Mutations in a minibinder against PduB

The target is the circularly permuted BMC domain of PduB, a bacterial microcompartment shell protein from Salmonella typhimurium.

Target sequence: DVYGNEAGHIELQYTARASYALEKAFGAPIGRACGIIVGAPASVGVLMADTALKSANVEVVAYSSPAHGTSFSNEAILVISGDSGAVRQAVTSAREIGKTVLATL

Starting binder sequence: HRSRAERRLERDVDLVRRLQAAARRLFDLNGGKSAAGFVSEADFRGKSHEEKQEVMFLVTFLPWVNESNPEARRVFAEARRLLREIAQ

Predicted starting complex, target first:
Amino acid sequence: DVYGNEAGHIELQYTARASYALEKAFGAPIGRACGIIVGAPASVGVLMADTALKSANVEVVAYSSPAHGTSFSNEAILVISGDSGAVRQAVTSAREIGKTVLATL
Amino acid sequence: HRSRAERRLERDVDLVRRLQAAARRLFDLNGGKSAAGFVSEADFRGKSHEEKQEVMFLVTFLPWVNESNPEARRVFAEARRLLREIAQ
């Protein structure tokens, strides 16, 4: 689930049950729901991440901001885990605010 | 005239723009380079919502700060203030 324009991009991923591959890649607990929330520029990503954590009772698995050398605009990447309904709500809320803000920039 | 949701969106957009401007300034003051950050579940365990936001902010922007440059320190402080406004 990807959306982008000249101002930046967002990516949202949801799975109801994390597999070994997700556990290996991100530390997501096997068998729990997992969400991955990406926003660029990082200012958008931080807002999306904040919104996700405010909207539902989920656990943070990891947070990162990769470097791109000469790029002034890094991504912000939040990985969450928890109950399937809670993770879905967090991802949905992050998508909504990320799309709206990016479209308005 | 404007709804509560519309005013909130306008505020969020303004804060994102200002935070992005601060990030560009930090990048420039760091010799035109960005830097990576990463934290795991342990760094979030037991933290309040506000503390989690602080962790995310620091991981995102602190690696970009040329700490020997007073202007970079001032820009970072402004970015930190903007984050707190987003949290409100």

Every structure and outcome here is a model's prediction, not an experimental result.

We begin with aspartate in place of the binder's Gln20 and alanine in place of Gly37. The predicted interface is about as good as the starting one. On the first helix, Asp20 still rests against target Pro41 and Phe72 but loses glutamine's hydrogen bond to target Ser43. On the strand, Ala37 keeps the backbone bond to target Ser65. We keep neither mutation.

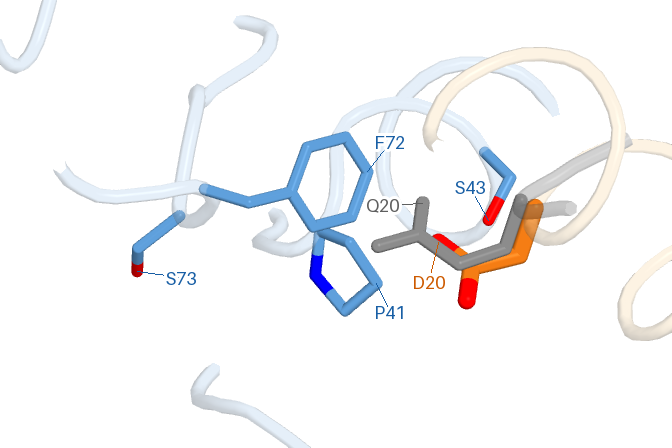
Aspartate (orange) in place of Gln20 (gray), with target Pro41, Ser43 and Phe72 in blue. In every panel, a dashed line is a polar contact in that particular model; a bond that most other predictions lack is treated as absent in the text.

Next come glutamate in place of Phe38, threonine in place of Ser40 and arginine in place of His49. Predicted affinity is roughly retained. Glu38 gives up target Ala62, and position 40 remains peripheral. On the second helix, Arg49 loses the hydrogen bond to target Asp50, though new contacts elsewhere may compensate.

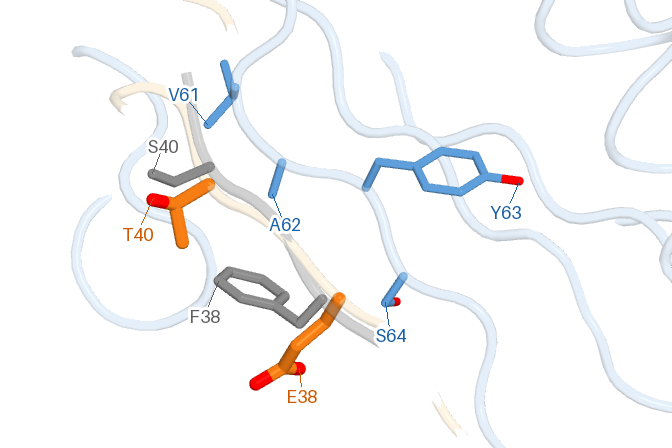
Glutamate and threonine in place of Phe38 and Ser40, beside target Val61 through Ser64.

A candidate with leucine in place of Gln20 and histidine in place of Thr60 is expected to bind less tightly than the start. Leucine's side chain cannot hydrogen-bond to target Ser43. His60, on the second helix, bonds to both target Tyr63 and Ser65, yet binder Ala36 leaves target Pro66 and Ala67. The larger ring may be disturbing its surroundings.

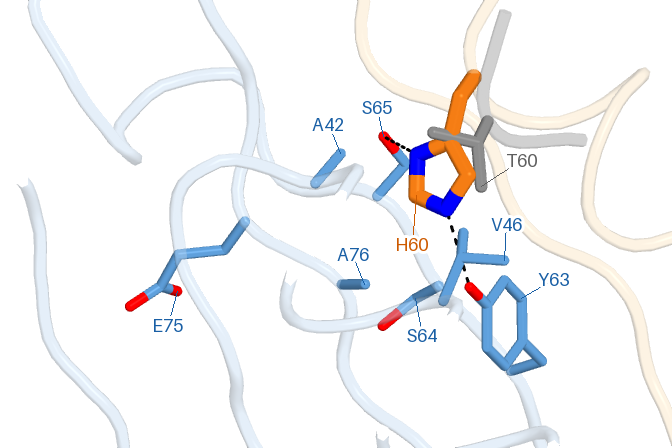
Histidine in place of Thr60, with target Ala42, Tyr63 and Ser65.

Putting lysine in place of Asp12, glycine in place of Ser34 and arginine in place of His49 leaves the modelled grip about unchanged. Lys12 reaches target Leu47, while Gly34 loses a hydrogen bond to target Asn74. Arg49 forms a salt bridge with target Asp50, but both new positive charges sit near target Lys54, which may cancel the benefit.

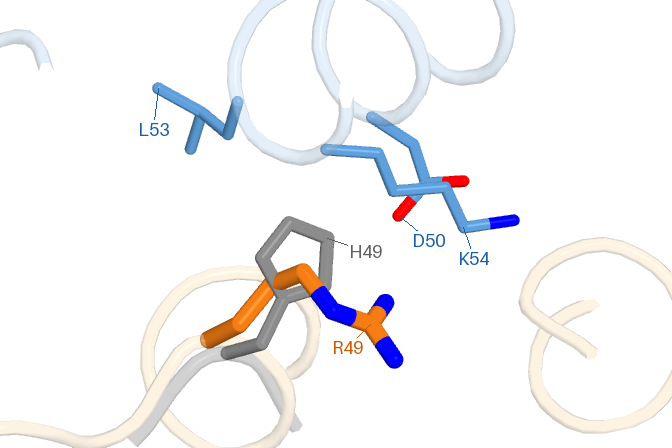
Arginine in place of His49, with target Asp50, Leu53 and Lys54.

With histidine in place of Ser34 and asparagine in place of Glu41, the binder is computed to bind comparably to the start. His34 spreads across target loop residues Ala67 and Phe72 through Asn74. Asn41 lets go of target Val60 but preserves the backbone bond to target Val61.

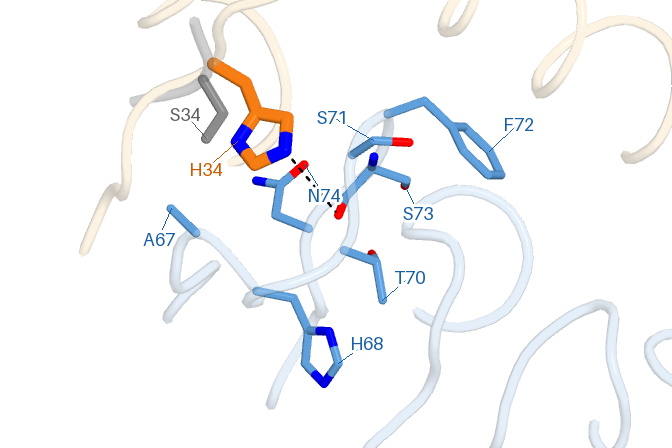
Histidine in place of Ser34, with target Ala67, Phe72, Ser73 and Asn74.

Now take valine in place of Phe38, proline in place of Met56 and methionine in place of Thr60. The predicted interface is worse than the start's. Val38 only grazes the target strand, Pro56 loses target Ala49 and Leu53, and Met60 drops the hydrogen bond to target Tyr63. Proline may also strain the second helix, but we cannot separate these effects.

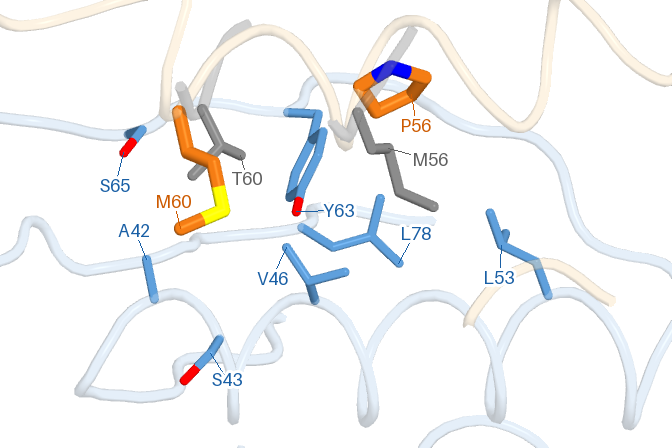
Proline and methionine in place of Met56 and Thr60, with target Ala42, Leu53 and Tyr63.

With serine in place of Leu19 and isoleucine in place of Ala35, predicted affinity falls far below the start's. Leu19 had leaned on target Ser43, and the backbone of Ala35 had bonded to target Asn74. This candidate cannot be placed reliably on the target, so there are no new contacts to explain the drop.

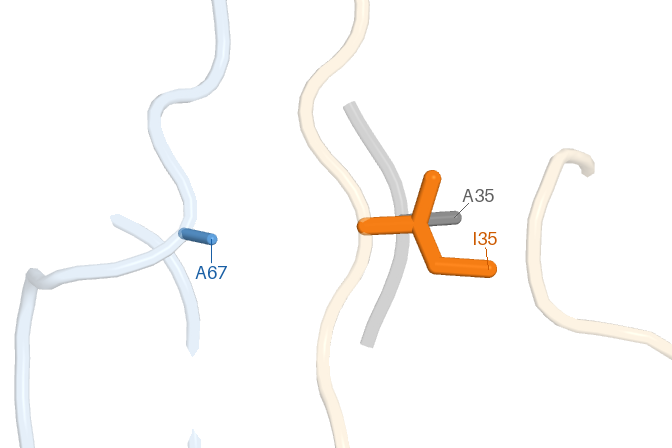
Isoleucine in place of Ala35, with target Ala67.

The candidate with tryptophan in place of Val16 and methionine in place of Val39 is expected to bind far less tightly than the start. Its position on the target is also uncertain. Val16 had nestled among target Ser43, Leu47, Val101 and Leu105, where tryptophan may not fit, though a longer Met39 beside target Tyr63 could contribute.

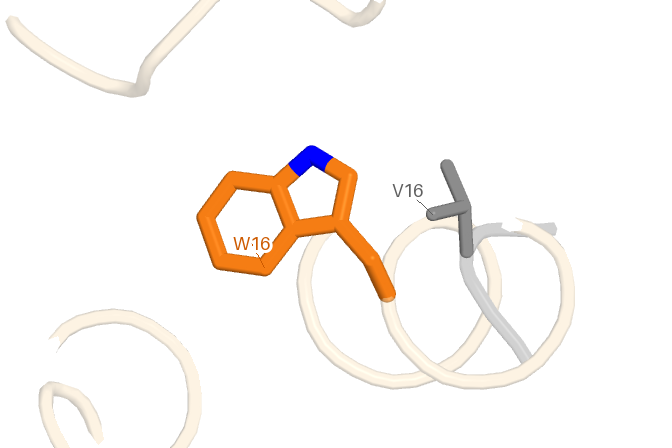
Tryptophan in place of Val16, with the old binder laid onto the new pose and no target residue near enough to draw.

Introducing glutamate in place of Ala35 and alanine in place of Thr60 slightly loosens the modelled grip. Glu35 keeps the backbone bond to target Asn74. Ala60 loses threonine's hydrogen bond to target Tyr63 and its contact with target Val46 and Ser65. The backbone of binder Met56 now bonds to that tyrosine, perhaps softening the loss.

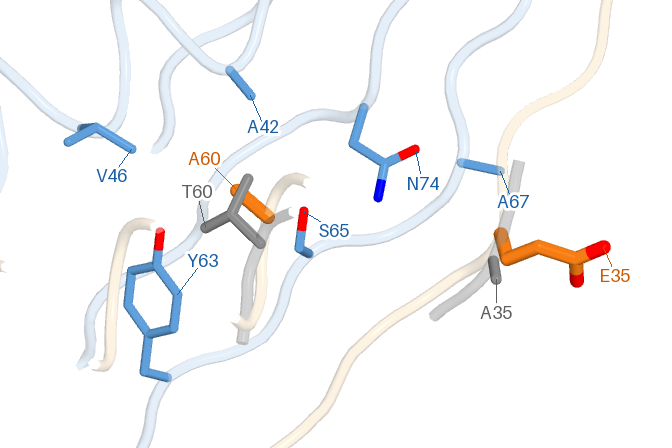
Glutamate and alanine in place of Ala35 and Thr60, with target Tyr63, Ser65 and Asn74.

Computationally, the binder with threonine in place of Val16 and phenylalanine in place of Ala36 binds much as the start does. Thr16 holds only target Val101, while Phe36 trades target Ala67 for Ser64. Threonine is about valine's size, which may be why it is tolerated.

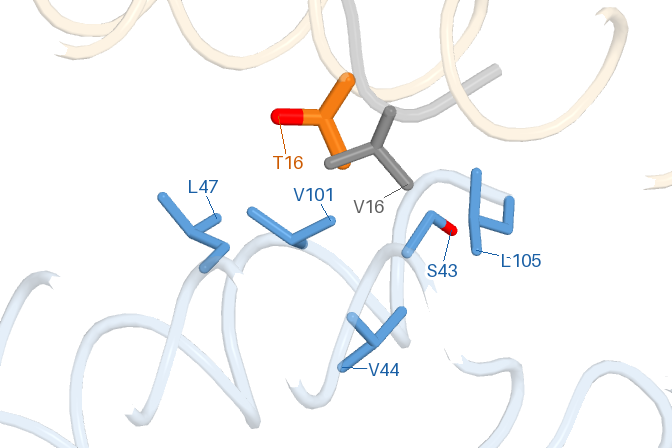
Threonine in place of Val16, with target Ser43, Leu47, Val101 and Leu105.

For leucine in place of both Gln20 and Gly37, with aspartate in place of Ala87, the predicted interface is worse than the start's. Leu20 again lacks the bond to target Ser43. Leu37 keeps its backbone pairing, but binder Phe27 comes off target Ser71 and Phe72. On the third helix, Asp87 forms a salt bridge with target Lys54, possibly offset by repulsion from target Asp50.

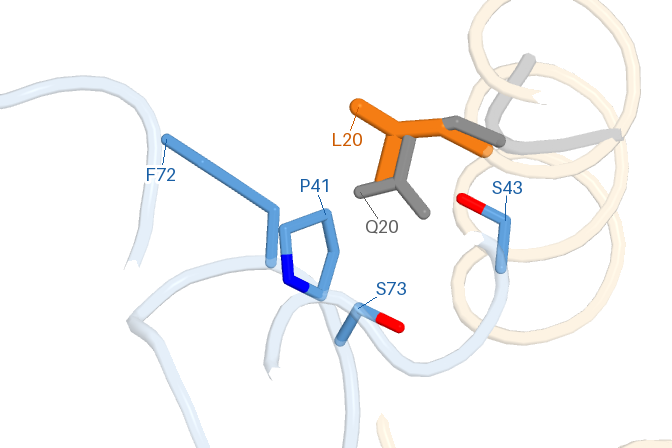
Leucine in place of Gln20, with target Pro41, Ser43 and Phe72.

With tyrosine in place of Asp12 and valine in place of Phe38, predicted affinity improves over the start. Asp12 had no steady partner, whereas the tyrosine lies against hydrophobic target Val101. Val38 keeps target Ser64 but loses Ala62. The tyrosine is a plausible cause, though neither mutation is tested alone. We carry both forward as the best design so far.

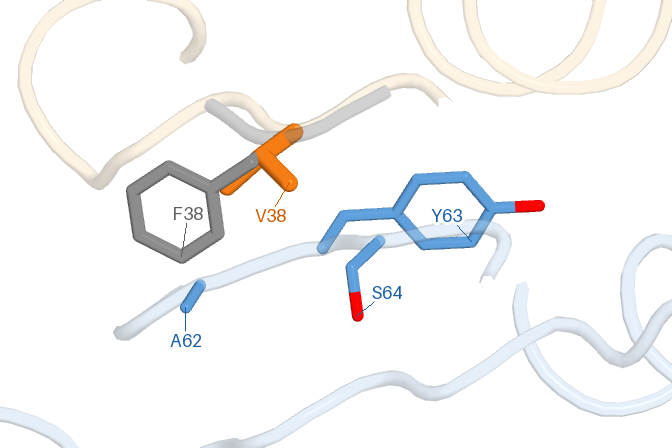
Valine in place of Phe38, with target Ala62, Tyr63 and Ser64.

On that background, a candidate with aspartate in place of Gln20 and alanine in place of Ser34 is expected to bind about as tightly. This time Asp20 keeps the hydrogen bond to target Ser43, and Ala34 settles against target Ala67. The best design so far stands.

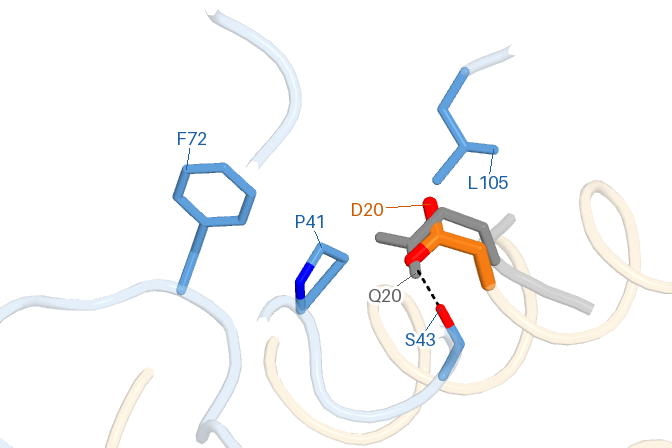
Aspartate in place of Gln20, with target Pro41, Ser43, Phe72 and Leu105.

Grafting tryptophan in place of Ser34 and asparagine in place of Ala36 onto the best design so far loosens its predicted grip. Both positions had only brushed the target. Trp34 now covers target Thr70 through Asn74, and Asn36 bonds to the backbone of target Ala67. However, binder Tyr12 leaves target Val101 and binder Arg24 leaves target Phe72, so the loop's gains may come at the first helix's expense.

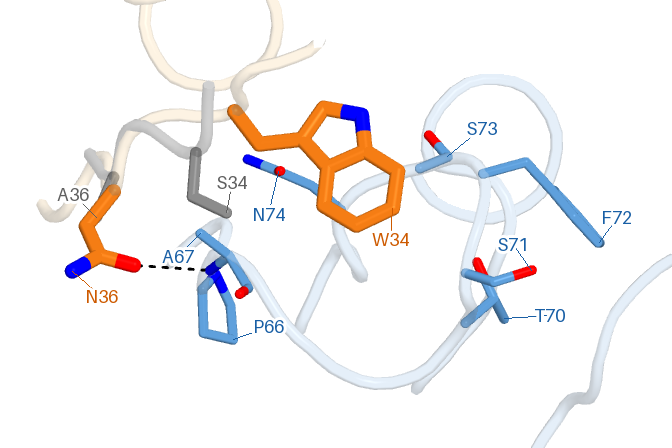
Tryptophan and asparagine in place of Ser34 and Ala36, with target Ala67 and Thr70 through Asn74.

Now consider aspartate in place of Tyr12, phenylalanine in place of Val38 and methionine in place of Gln53. Computationally, this binds far more favorably than the best design so far, and replaces it. The first two mutations restore starting residues, with Asp12 now touching target Leu47 and Phe38 regaining target Ala62. Met53 is thus the only difference from the start and accounts for the gain over it. Glutamine had hydrogen-bonded to target Asp50; methionine still lies against that residue and also reaches target Val46. Covering this hydrophobic spot seems to be worth more than the polar bond.

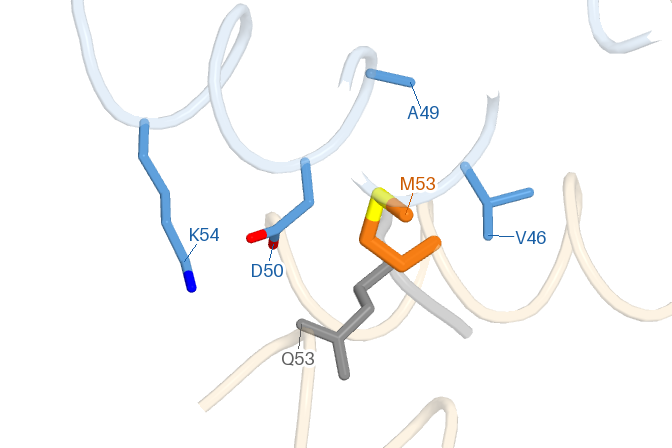
Methionine in place of Gln53, with target Val46, Ala49, Asp50 and Lys54.

For alanine in place of Val39 and valine in place of Leu83, the predicted interface is better than that of the best design so far. Ala39 gives up side-chain contact with target Tyr63 but keeps the backbone bond. Val83 sits against target Val46, which leucine had only skimmed, and binder Trp64 gains target Phe72. Smaller side chains may let the binder seat better, though we cannot credit either alone. We keep both.

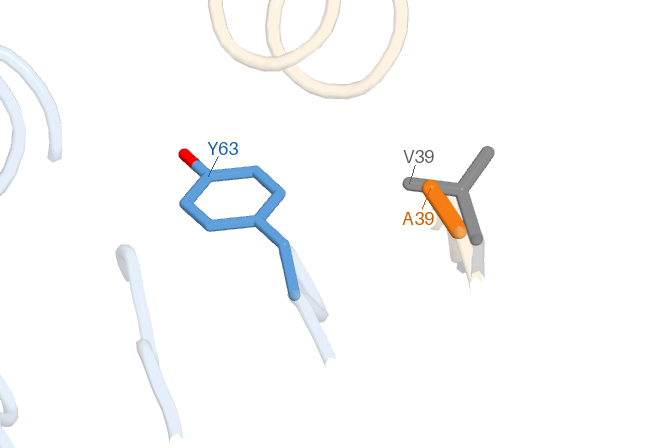
Alanine in place of Val39, with target Tyr63.

The best design overall carries Ala39, Met53 and Val83. It is predicted to bind far better than the start, with a confidently modelled interface.

Final sequence: HRSRAERRLERDVDLVRRLQAAARRLFDLNGGKSAAGFASEADFRGKSHEEKMEVMFLVTFLPWVNESNPEARRVFAEARRLVREIAQ

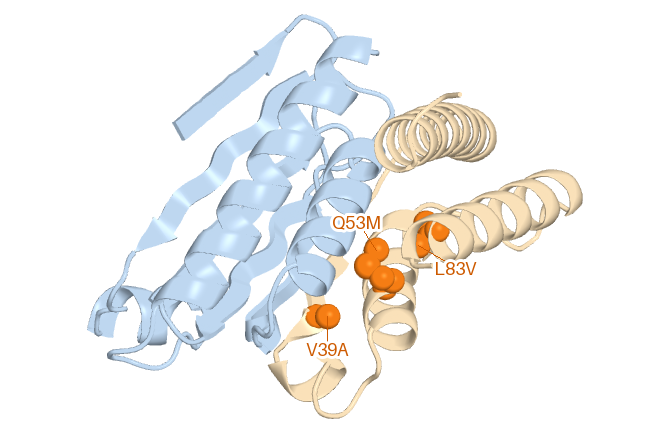
The final complex, with the target pale blue, the binder pale orange and side chains that differ from the start as orange spheres.

So what does this target want? The predictions favor hydrophobic cover for target Val46, most clearly from methionine at binder position 53 and possibly from valine at 83. They keep the backbone of binder positions 37, 39 and 41 paired with target Ser65, Tyr63 and Val61, with alanine sufficient at 39. More tentatively, since these mutations came in groups, they favor a binder with a valine-sized residue at 16, a polar partner for target Ser43 at 20, methionine at 56 and threonine at 60.

The predictions disfavor every candidate that replaces binder Thr60 or puts leucine at 20, and most strongly the pairs Ser19 with Ile35 and Trp16 with Met39. Candidates with bulky residues at binder position 34, or salt bridges to the neighboring target Asp50 and Lys54, show no predicted gain despite their new contacts.